# A nanobody interface with Hymenobacter 2'-5' RNA ligase

The target is the 2'-5' RNA ligase of Hymenobacter.

Target sequence: MNLYLVALLPPEPIRSEVWALKQEVHQRTGSRNAISLPAHITLVPPLRQPPAFDAAAAAALRAFAATQSACAIGLENFAWFQRRTLYVHVSRPAAVQELHNALYQWCATRLPVVPAPTRPFVPHVTLATRDLPPDMTAALHAEFQRRTYIASAIWHELVLFRHDGRNWQPRETLHLPFGIPTPE

Starting nanobody sequence: QVQLVESGGGLVQAGGSLRLSCAASGRIDSIKFIGWFRQAPGKEREFVAVVLWDADITDYAHSVKGRFTISRDNAKNTVYLQMNSLKPEDTAVYYCAVLLKYSKTNYFDYWGQGTQVTVSS

Structure prediction before any mutation:
Amino acid sequence: MNLYLVALLPPEPIRSEVWALKQEVHQRTGSRNAISLPAHITLVPPLRQPPAFDAAAAAALRAFAATQSACAIGLENFAWFQRRTLYVHVSRPAAVQELHNALYQWCATRLPVVPAPTRPFVPHVTLATRDLPPDMTAALHAEFQRRTYIASAIWHELVLFRHDGRNWQPRETLHLPFGIPTPE
Amino acid sequence: QVQLVESGGGLVQAGGSLRLSCAASGRIDSIKFIGWFRQAPGKEREFVAVVLWDADITDYAHSVKGRFTISRDNAKNTVYLQMNSLKPEDTAVYYCAVLLKYSKTNYFDYWGQGTQVTVSS
């Protein structure tokens, strides 16, 4: 059994900028859960599946990605879930919301082992989560409430990650196009 | 229905600059993306640059990043492609194209007639 996760990844310079924020929080707090993955928006949260899922998921996601357009996404400042998860706020969520919904509709017929979502989708880019020391959250909250980060880009990269018991590894990286030129 | 008219093509020496324009008309409120593709003789049409119709969010082909800039003039319903540091391999017919908001495919729905760009060495 492996863990699998499906994510949308930002282009440069956002990828490196958000990675630097993850590293900063890690260095200041010792929190390491968020540095196990690059900057991303999670579409399918960690799902435990047998190794046969690898090929089935890769094939289904390749076919899905070929039907989708890249996502215009805005990032704006920071927020918290339950004072435990620090994240970069998604200010233009419509495109990634549509991609999320289309992905689950696709999986219902092509990869039905993926369960339907149990909660509303709130797109976000995690900087630190569950292993953040409780005695540091008040100071981080006050600081990040006053910090600014504003970036917008078109995101192309849909990734199937596999956790092999040690690390998350990209199993399949898929490019969301802007469209294919129509034959003349 | 969206109509697209390109202009600004021409002949330019390598290292030079050129600015392409694309005027959009018709049901322009249905546009999601507007951008540029190019096609050299004997080659397939390739992506060059795109901008979101209602915001300054852009993307570029790797081969033109840092040299080309796409921009919008909302008042004129026009997008521009500023092409700097031109190379002979940039020689192509450049097409303006749009993707509609409600399209569920990755096909651009409307295309202009194209404008020729020729970069001499």

All structures and binding changes here are computed by a model that assesses predicted interfaces; none is measured.

## CDR1 and CDR2 against target A72, R92 and F178

Variant F33Y/L52W on the binder has lower predicted affinity than the starting design, which remains the running best. In CDR1, F33 rests against target I154 and F178. Tyrosine keeps both, reaches target A72 and hydrogen-bonds to the backbone of target A70 and A72. In CDR2, W52 meets target A72 as leucine does. Elsewhere, binder D54 loses its salt bridge to target R92, and binder D59 leaves target F178. The larger side chains may cost their neighbors more than they add.

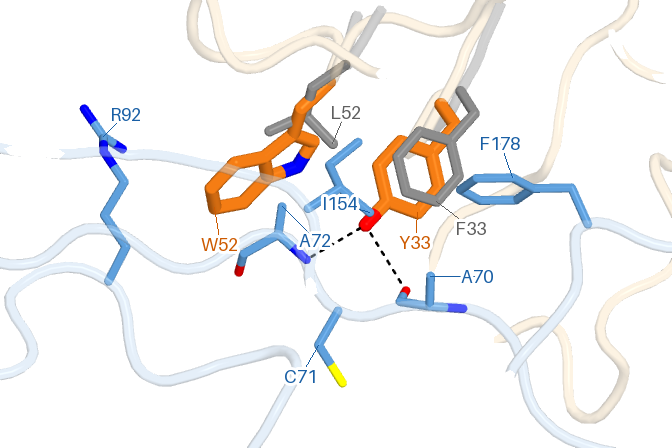
F33Y/L52W near target A70, A72, R92, I154 and F178, with old side chains gray, new ones orange and target residues blue. Each close-up shows one of several predicted models, with close polar atoms joined by dashes; the description keeps to bonds found in a majority of the models.

Applied to the running best, L52F/L99P is predicted to strongly disfavor binding. Binder L52 lies against target A72, while L99 in CDR3 only grazes target S69. The variant cannot be placed reliably on the target, so its contacts are unknown. Proline may distort CDR3, or phenylalanine may fit poorly; the pair does not separate these possibilities.

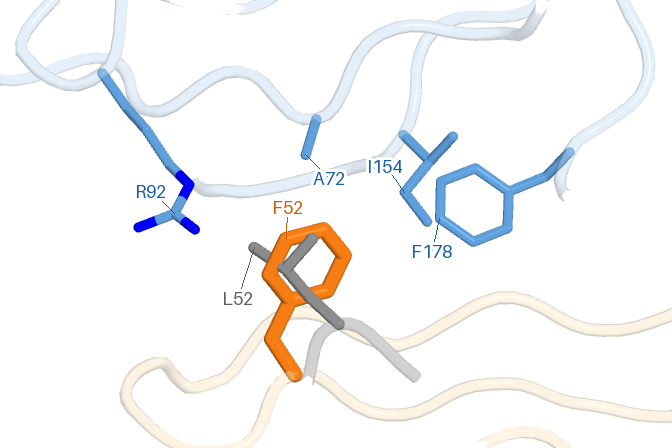
L52F with target A72, R92, I154 and F178.

The computed effect of A55T on binding is severely detrimental. In CDR2, A55 makes only glancing contact with target R92, and with threonine no dependable binding arrangement emerges. Threonine adds a hydroxyl and a branch near the backbone, but the contacts do not explain so large an effect.

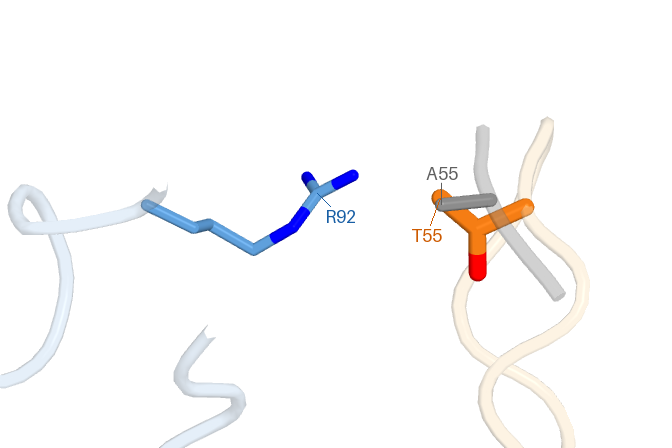
A55T beside target R92.

Our model estimates that D59S/K104S greatly diminishes binding. In CDR2, D59 contacts target I154 and F178 and hydrogen-bonds to target H156. The shorter, uncharged serine keeps the packing but loses that bond. In CDR3, K104S gives up a faint contact with target T67, while binder K32 gains a hydrogen bond to target S69. The missing histidine bond is a plausible cause, although neither substitution is tested alone.

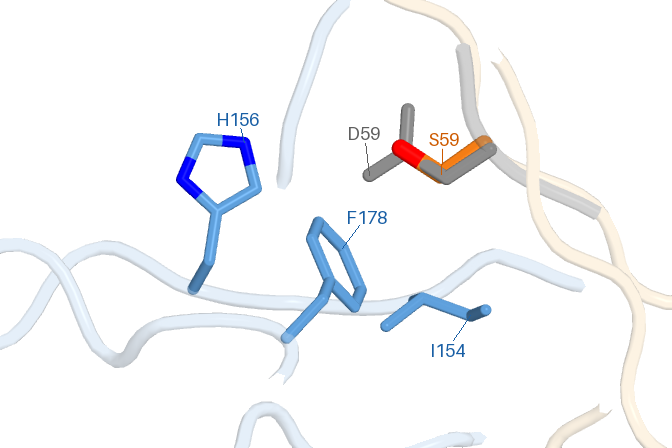
D59S with target I154, H156 and F178.

## CDR3 and the target's C-terminal tail

Relative to the running best, Y107L makes the predicted interaction with the target stronger. Binder Y107 contacts target I180, whereas leucine lies along target G179, I180 and P181. A compact, branched side chain probably fits this nonpolar stretch better than a broad ring. Next door, binder N106 exchanges a backbone hydrogen bond with target G179 for a hydrogen bond to target S69. Y107L is carried forward.

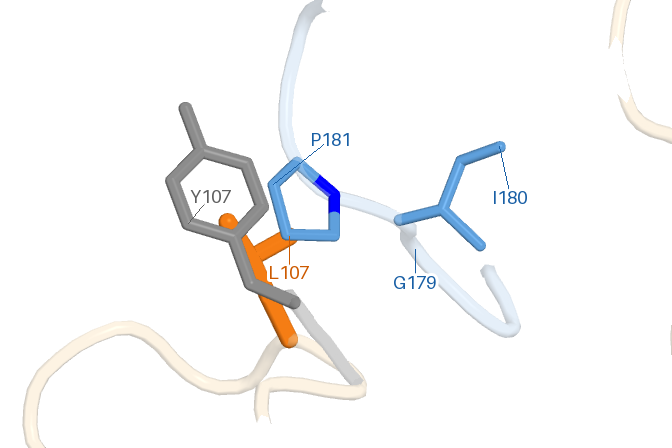
Y107L alongside target G179, I180 and P181.

## The nonpolar surface at target A72, I154 and F178

Variant F33D has far lower predicted affinity than the running best. The binder loses the ring that covers target I154 and F178, and the model finds no convincing placement for it. Aspartate is costly to remove from water, and these hydrophobic side chains offer no compensating polar partner, which likely explains the result.

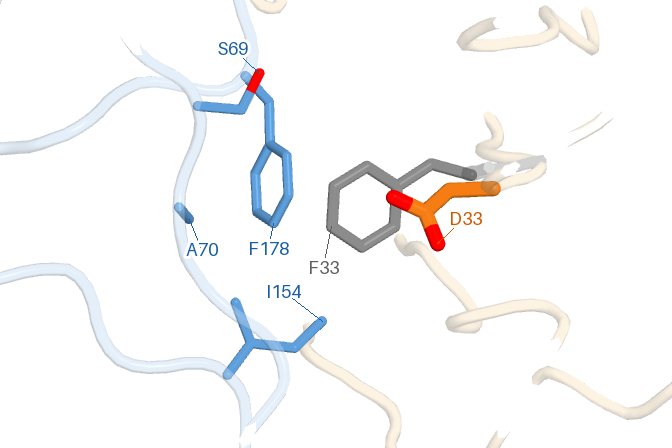
F33D superimposed on the earlier design's pose, with target S69, A70, I154 and F178.

Applied to the running best, L52R strongly disfavors modelled binding. Leucine offers target A72 a nonpolar partner, while the arginine variant yields no trustworthy complex. A long, positively charged side chain may be poorly suited to a spot beside an alanine and near target R92, which is also positive.

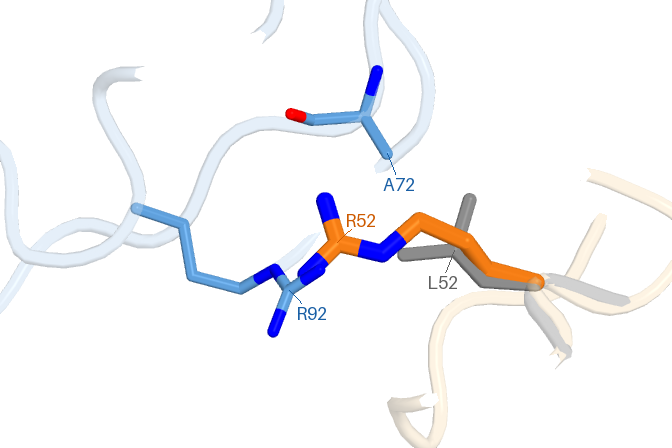
L52R superimposed on the earlier design's pose, with target A72 and R92.

## Target residues 66 to 69 and the interface margins

The predicted effect of N106L on binding is highly detrimental. In CDR3, N106 sits against target Q68 and S69 and hydrogen-bonds to target S69 and the backbone of target T67. Leucine touches target T67 and Q68 and makes a backbone bond with target I180, but its side chain cannot hydrogen-bond. The tail contacts also rearrange: binder framework residues F37 and R45 lose target I180, and target G179 passes from binder L107 to F108. The asparagine's polar contacts may therefore help position the wider interface.

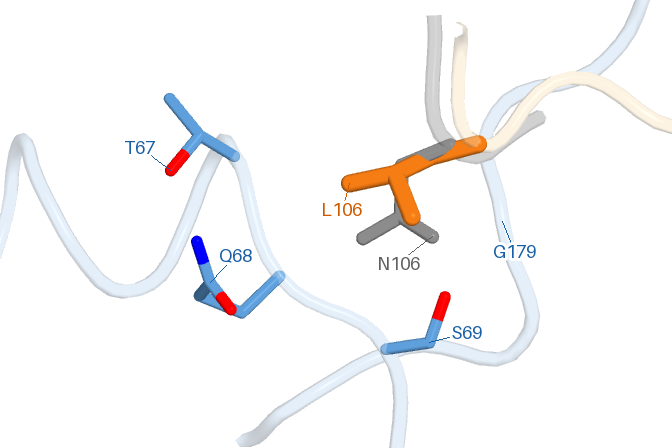
N106L with target T67, Q68, S69 and G179.

Our model estimates that T58L diminishes binding. At this CDR2 position, threonine and leucine both merely brush target I154. The added hydrophobicity buys no new packing, and the contacts leave the decline unexplained.

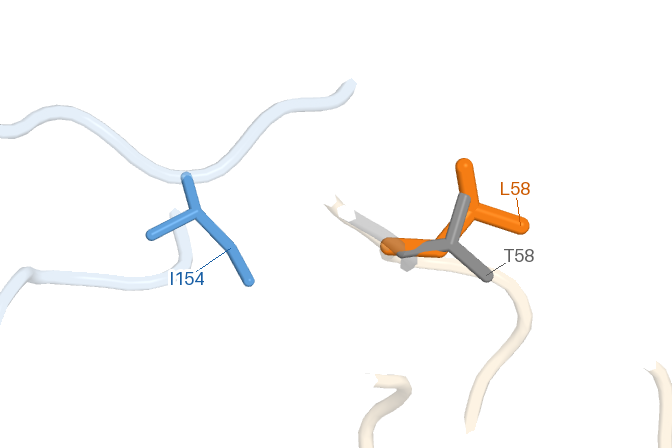
T58L near target I154.

Relative to the running best, Y102G makes the computed interaction stronger. Neither tyrosine nor glycine at this CDR3 position contacts the target consistently. The changes appear at binder N106, which loses its hydrogen bond to target S69 but gains bonds to the backbone of target A66 and T67, along with packing against target P177. Glycine permits backbone angles that other residues resist, so it may let the loop settle more closely. The running best now carries Y102G and Y107L.

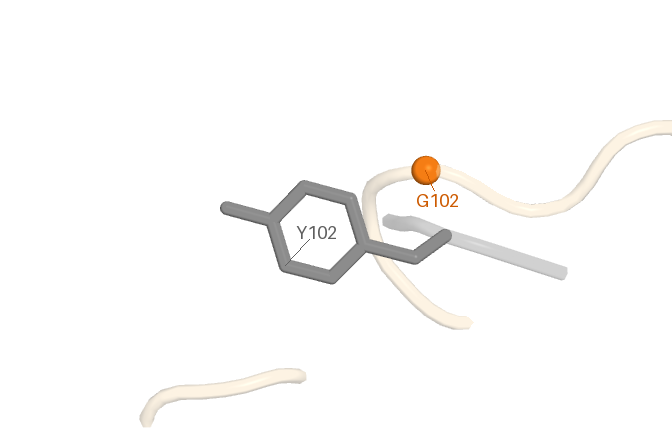
Y102G, with no target residue near enough to be drawn.

Variant K32Y/T58E has much lower expected affinity than the running best. In CDR1, K32 skims target S69 and E98, whereas tyrosine hydrogen-bonds to the backbone of target A72. Binder E58, like threonine, hardly reaches target I154. Meanwhile, binder I57 loses target A72, and binder N106 loses hydrogen bonds to the backbone of target T67 and Q68. Those losses seem to outweigh the new bond, though either substitution could be responsible.

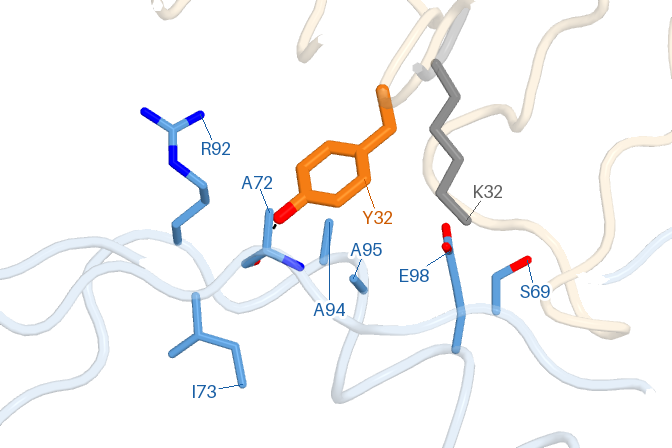
K32Y among target residues including S69, A72, R92 and E98.

## CDR2 beside target R92, and CDR3 beside target S69

Applied to the current running best, A55T disfavors predicted binding. In this background the complex can be modelled, and threonine, like alanine, only grazes target R92. Binder D54 loses its salt bridge to that arginine, and binder N106 loses target P177. Threonine appears to disturb existing contacts while offering little in return.

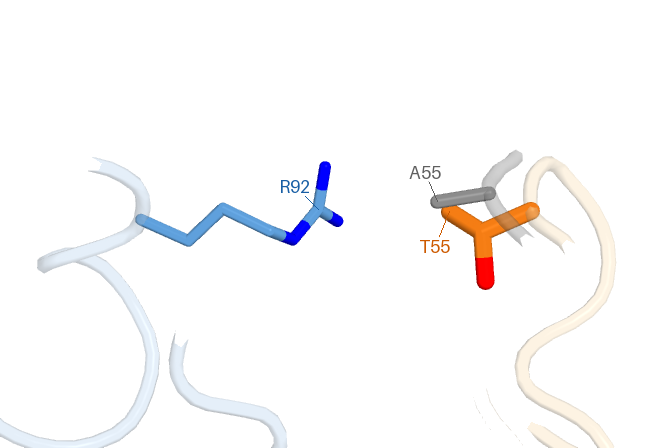
A55T and the neighboring target R92.

The modelled effect of A55W/K104M on binding is strongly detrimental. Where alanine scarcely meets the target, tryptophan spreads across target A72, I73, G74, R92 and S152. Binder M104 lacks the lysine's light contact with target T67. The salt bridge from binder D54 disappears, as does the packing of binder I57 on target A72 and of binder N106 on target P177. The bulky ring may displace its neighbors, although the methionine could also contribute. A larger footprint for one residue need not improve the whole interface.

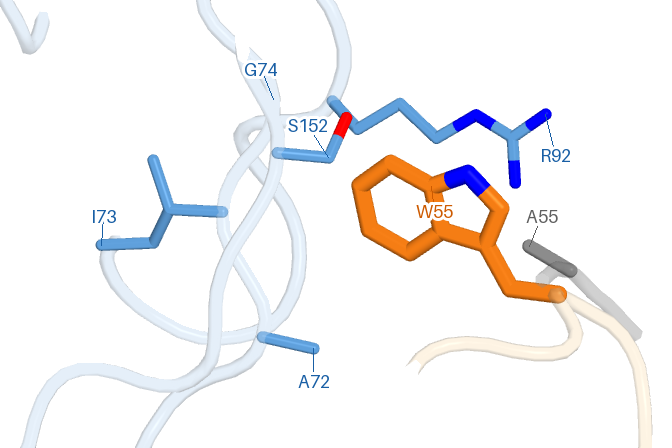
A55W with target A72, I73, G74, R92 and S152.

Our model estimates that L99G/N106P sharply diminishes binding. In the running best, N106 hydrogen-bonds to the backbone of target A66, T67, Q68 and G179. Proline has neither a side-chain amide nor a backbone NH to donate; it instead touches target S69 and I180, with a backbone bond to the latter. Binder G99 loses the leucine's marginal contact with target S69. The whole binder shifts: its F108 gains target G179, but its F33 leaves target I154, and its F37 and R45 leave target I180. The outcome resembles N106L, suggesting that the asparagine matters, though glycine may also loosen the loop's base.

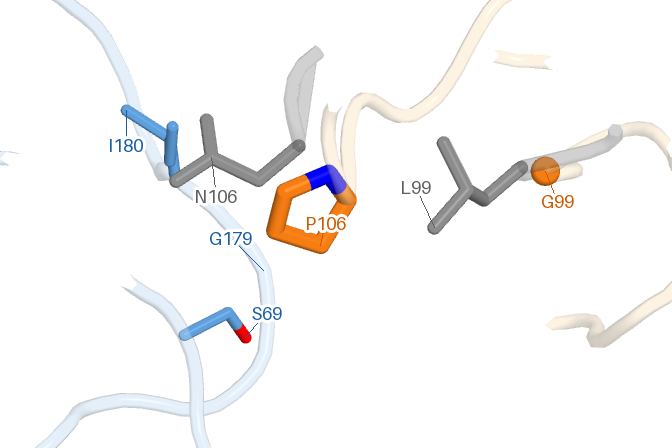
L99G/N106P with target S69, G179 and I180, the old binder superimposed on the new pose.

Relative to the running best, L52D/A55T makes the predicted interaction stronger, and both substitutions are kept. Binder D52 retains the leucine's contact with target A72, and T55 now rests against target R92. Binder I57 trades target I154 for I73, and binder D54 again loses its salt bridge, so that loss alone cannot explain the earlier declines. Since A55T by itself is unfavorable in this same background, L52D makes the difference when threonine is present. Its negative charge may suit the surroundings of target R92, consistent with the poorer predictions for variants bearing arginine, phenylalanine or tryptophan here. However, D52 shows no salt bridge and is never tested alone.

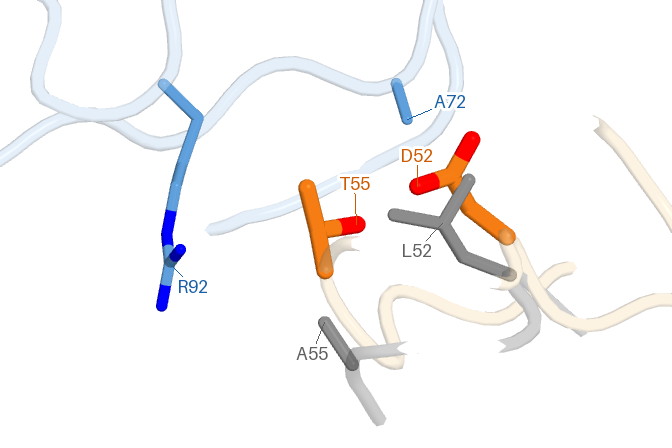
L52D/A55T with target A72 and R92.

## The interface as a whole

The best design overall carries L52D/A55T/Y102G/Y107L. Its predicted binding is far better than that of the starting design, and its interface is modelled with confidence.

Final nanobody sequence: QVQLVESGGGLVQAGGSLRLSCAASGRIDSIKFIGWFRQAPGKEREFVAVVDWDTDITDYAHSVKGRFTISRDNAKNTVYLQMNSLKPEDTAVYYCAVLLKGSKTNLFDYWGQGTQVTVSS

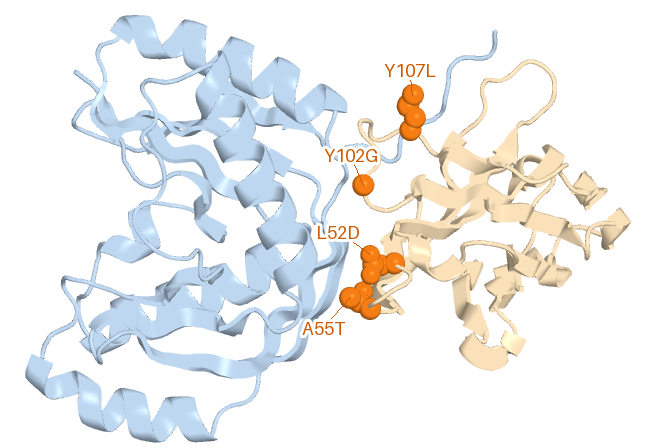
The final complex, with the target pale blue, the binder pale orange and side chains that differ from the start as orange spheres.

The predictions favor a largely hydrophobic cradle for the target's tail. Binder F33, F47, V50 and F108 surround target F178, while binder F37, R45, L107 and W111 meet target I180. Of these, only positions 33 and 107 are varied, and phenylalanine and leucine are preferred there, respectively.

Around that cradle, the predictions favor specific polar groups. Asparagine at binder 106 engages the target backbone, apparently helped by glycine at binder 102. Aspartate at binder 59 hydrogen-bonds to target H156. Near target A72 and R92, the preferred combination is aspartate at binder 52 with threonine at 55, beside the nonpolar packing of binder I57.

On the binder, the predictions argue against aspartate at 33, arginine at 52, leucine at 58, nonpolar replacements at 106, and threonine at 55 without D52. Variants that add aromatic bulk to CDR1 or CDR2 also fare poorly, though each carries a second substitution. Against this target, a new contact has to be weighed against the contacts its neighbors lose.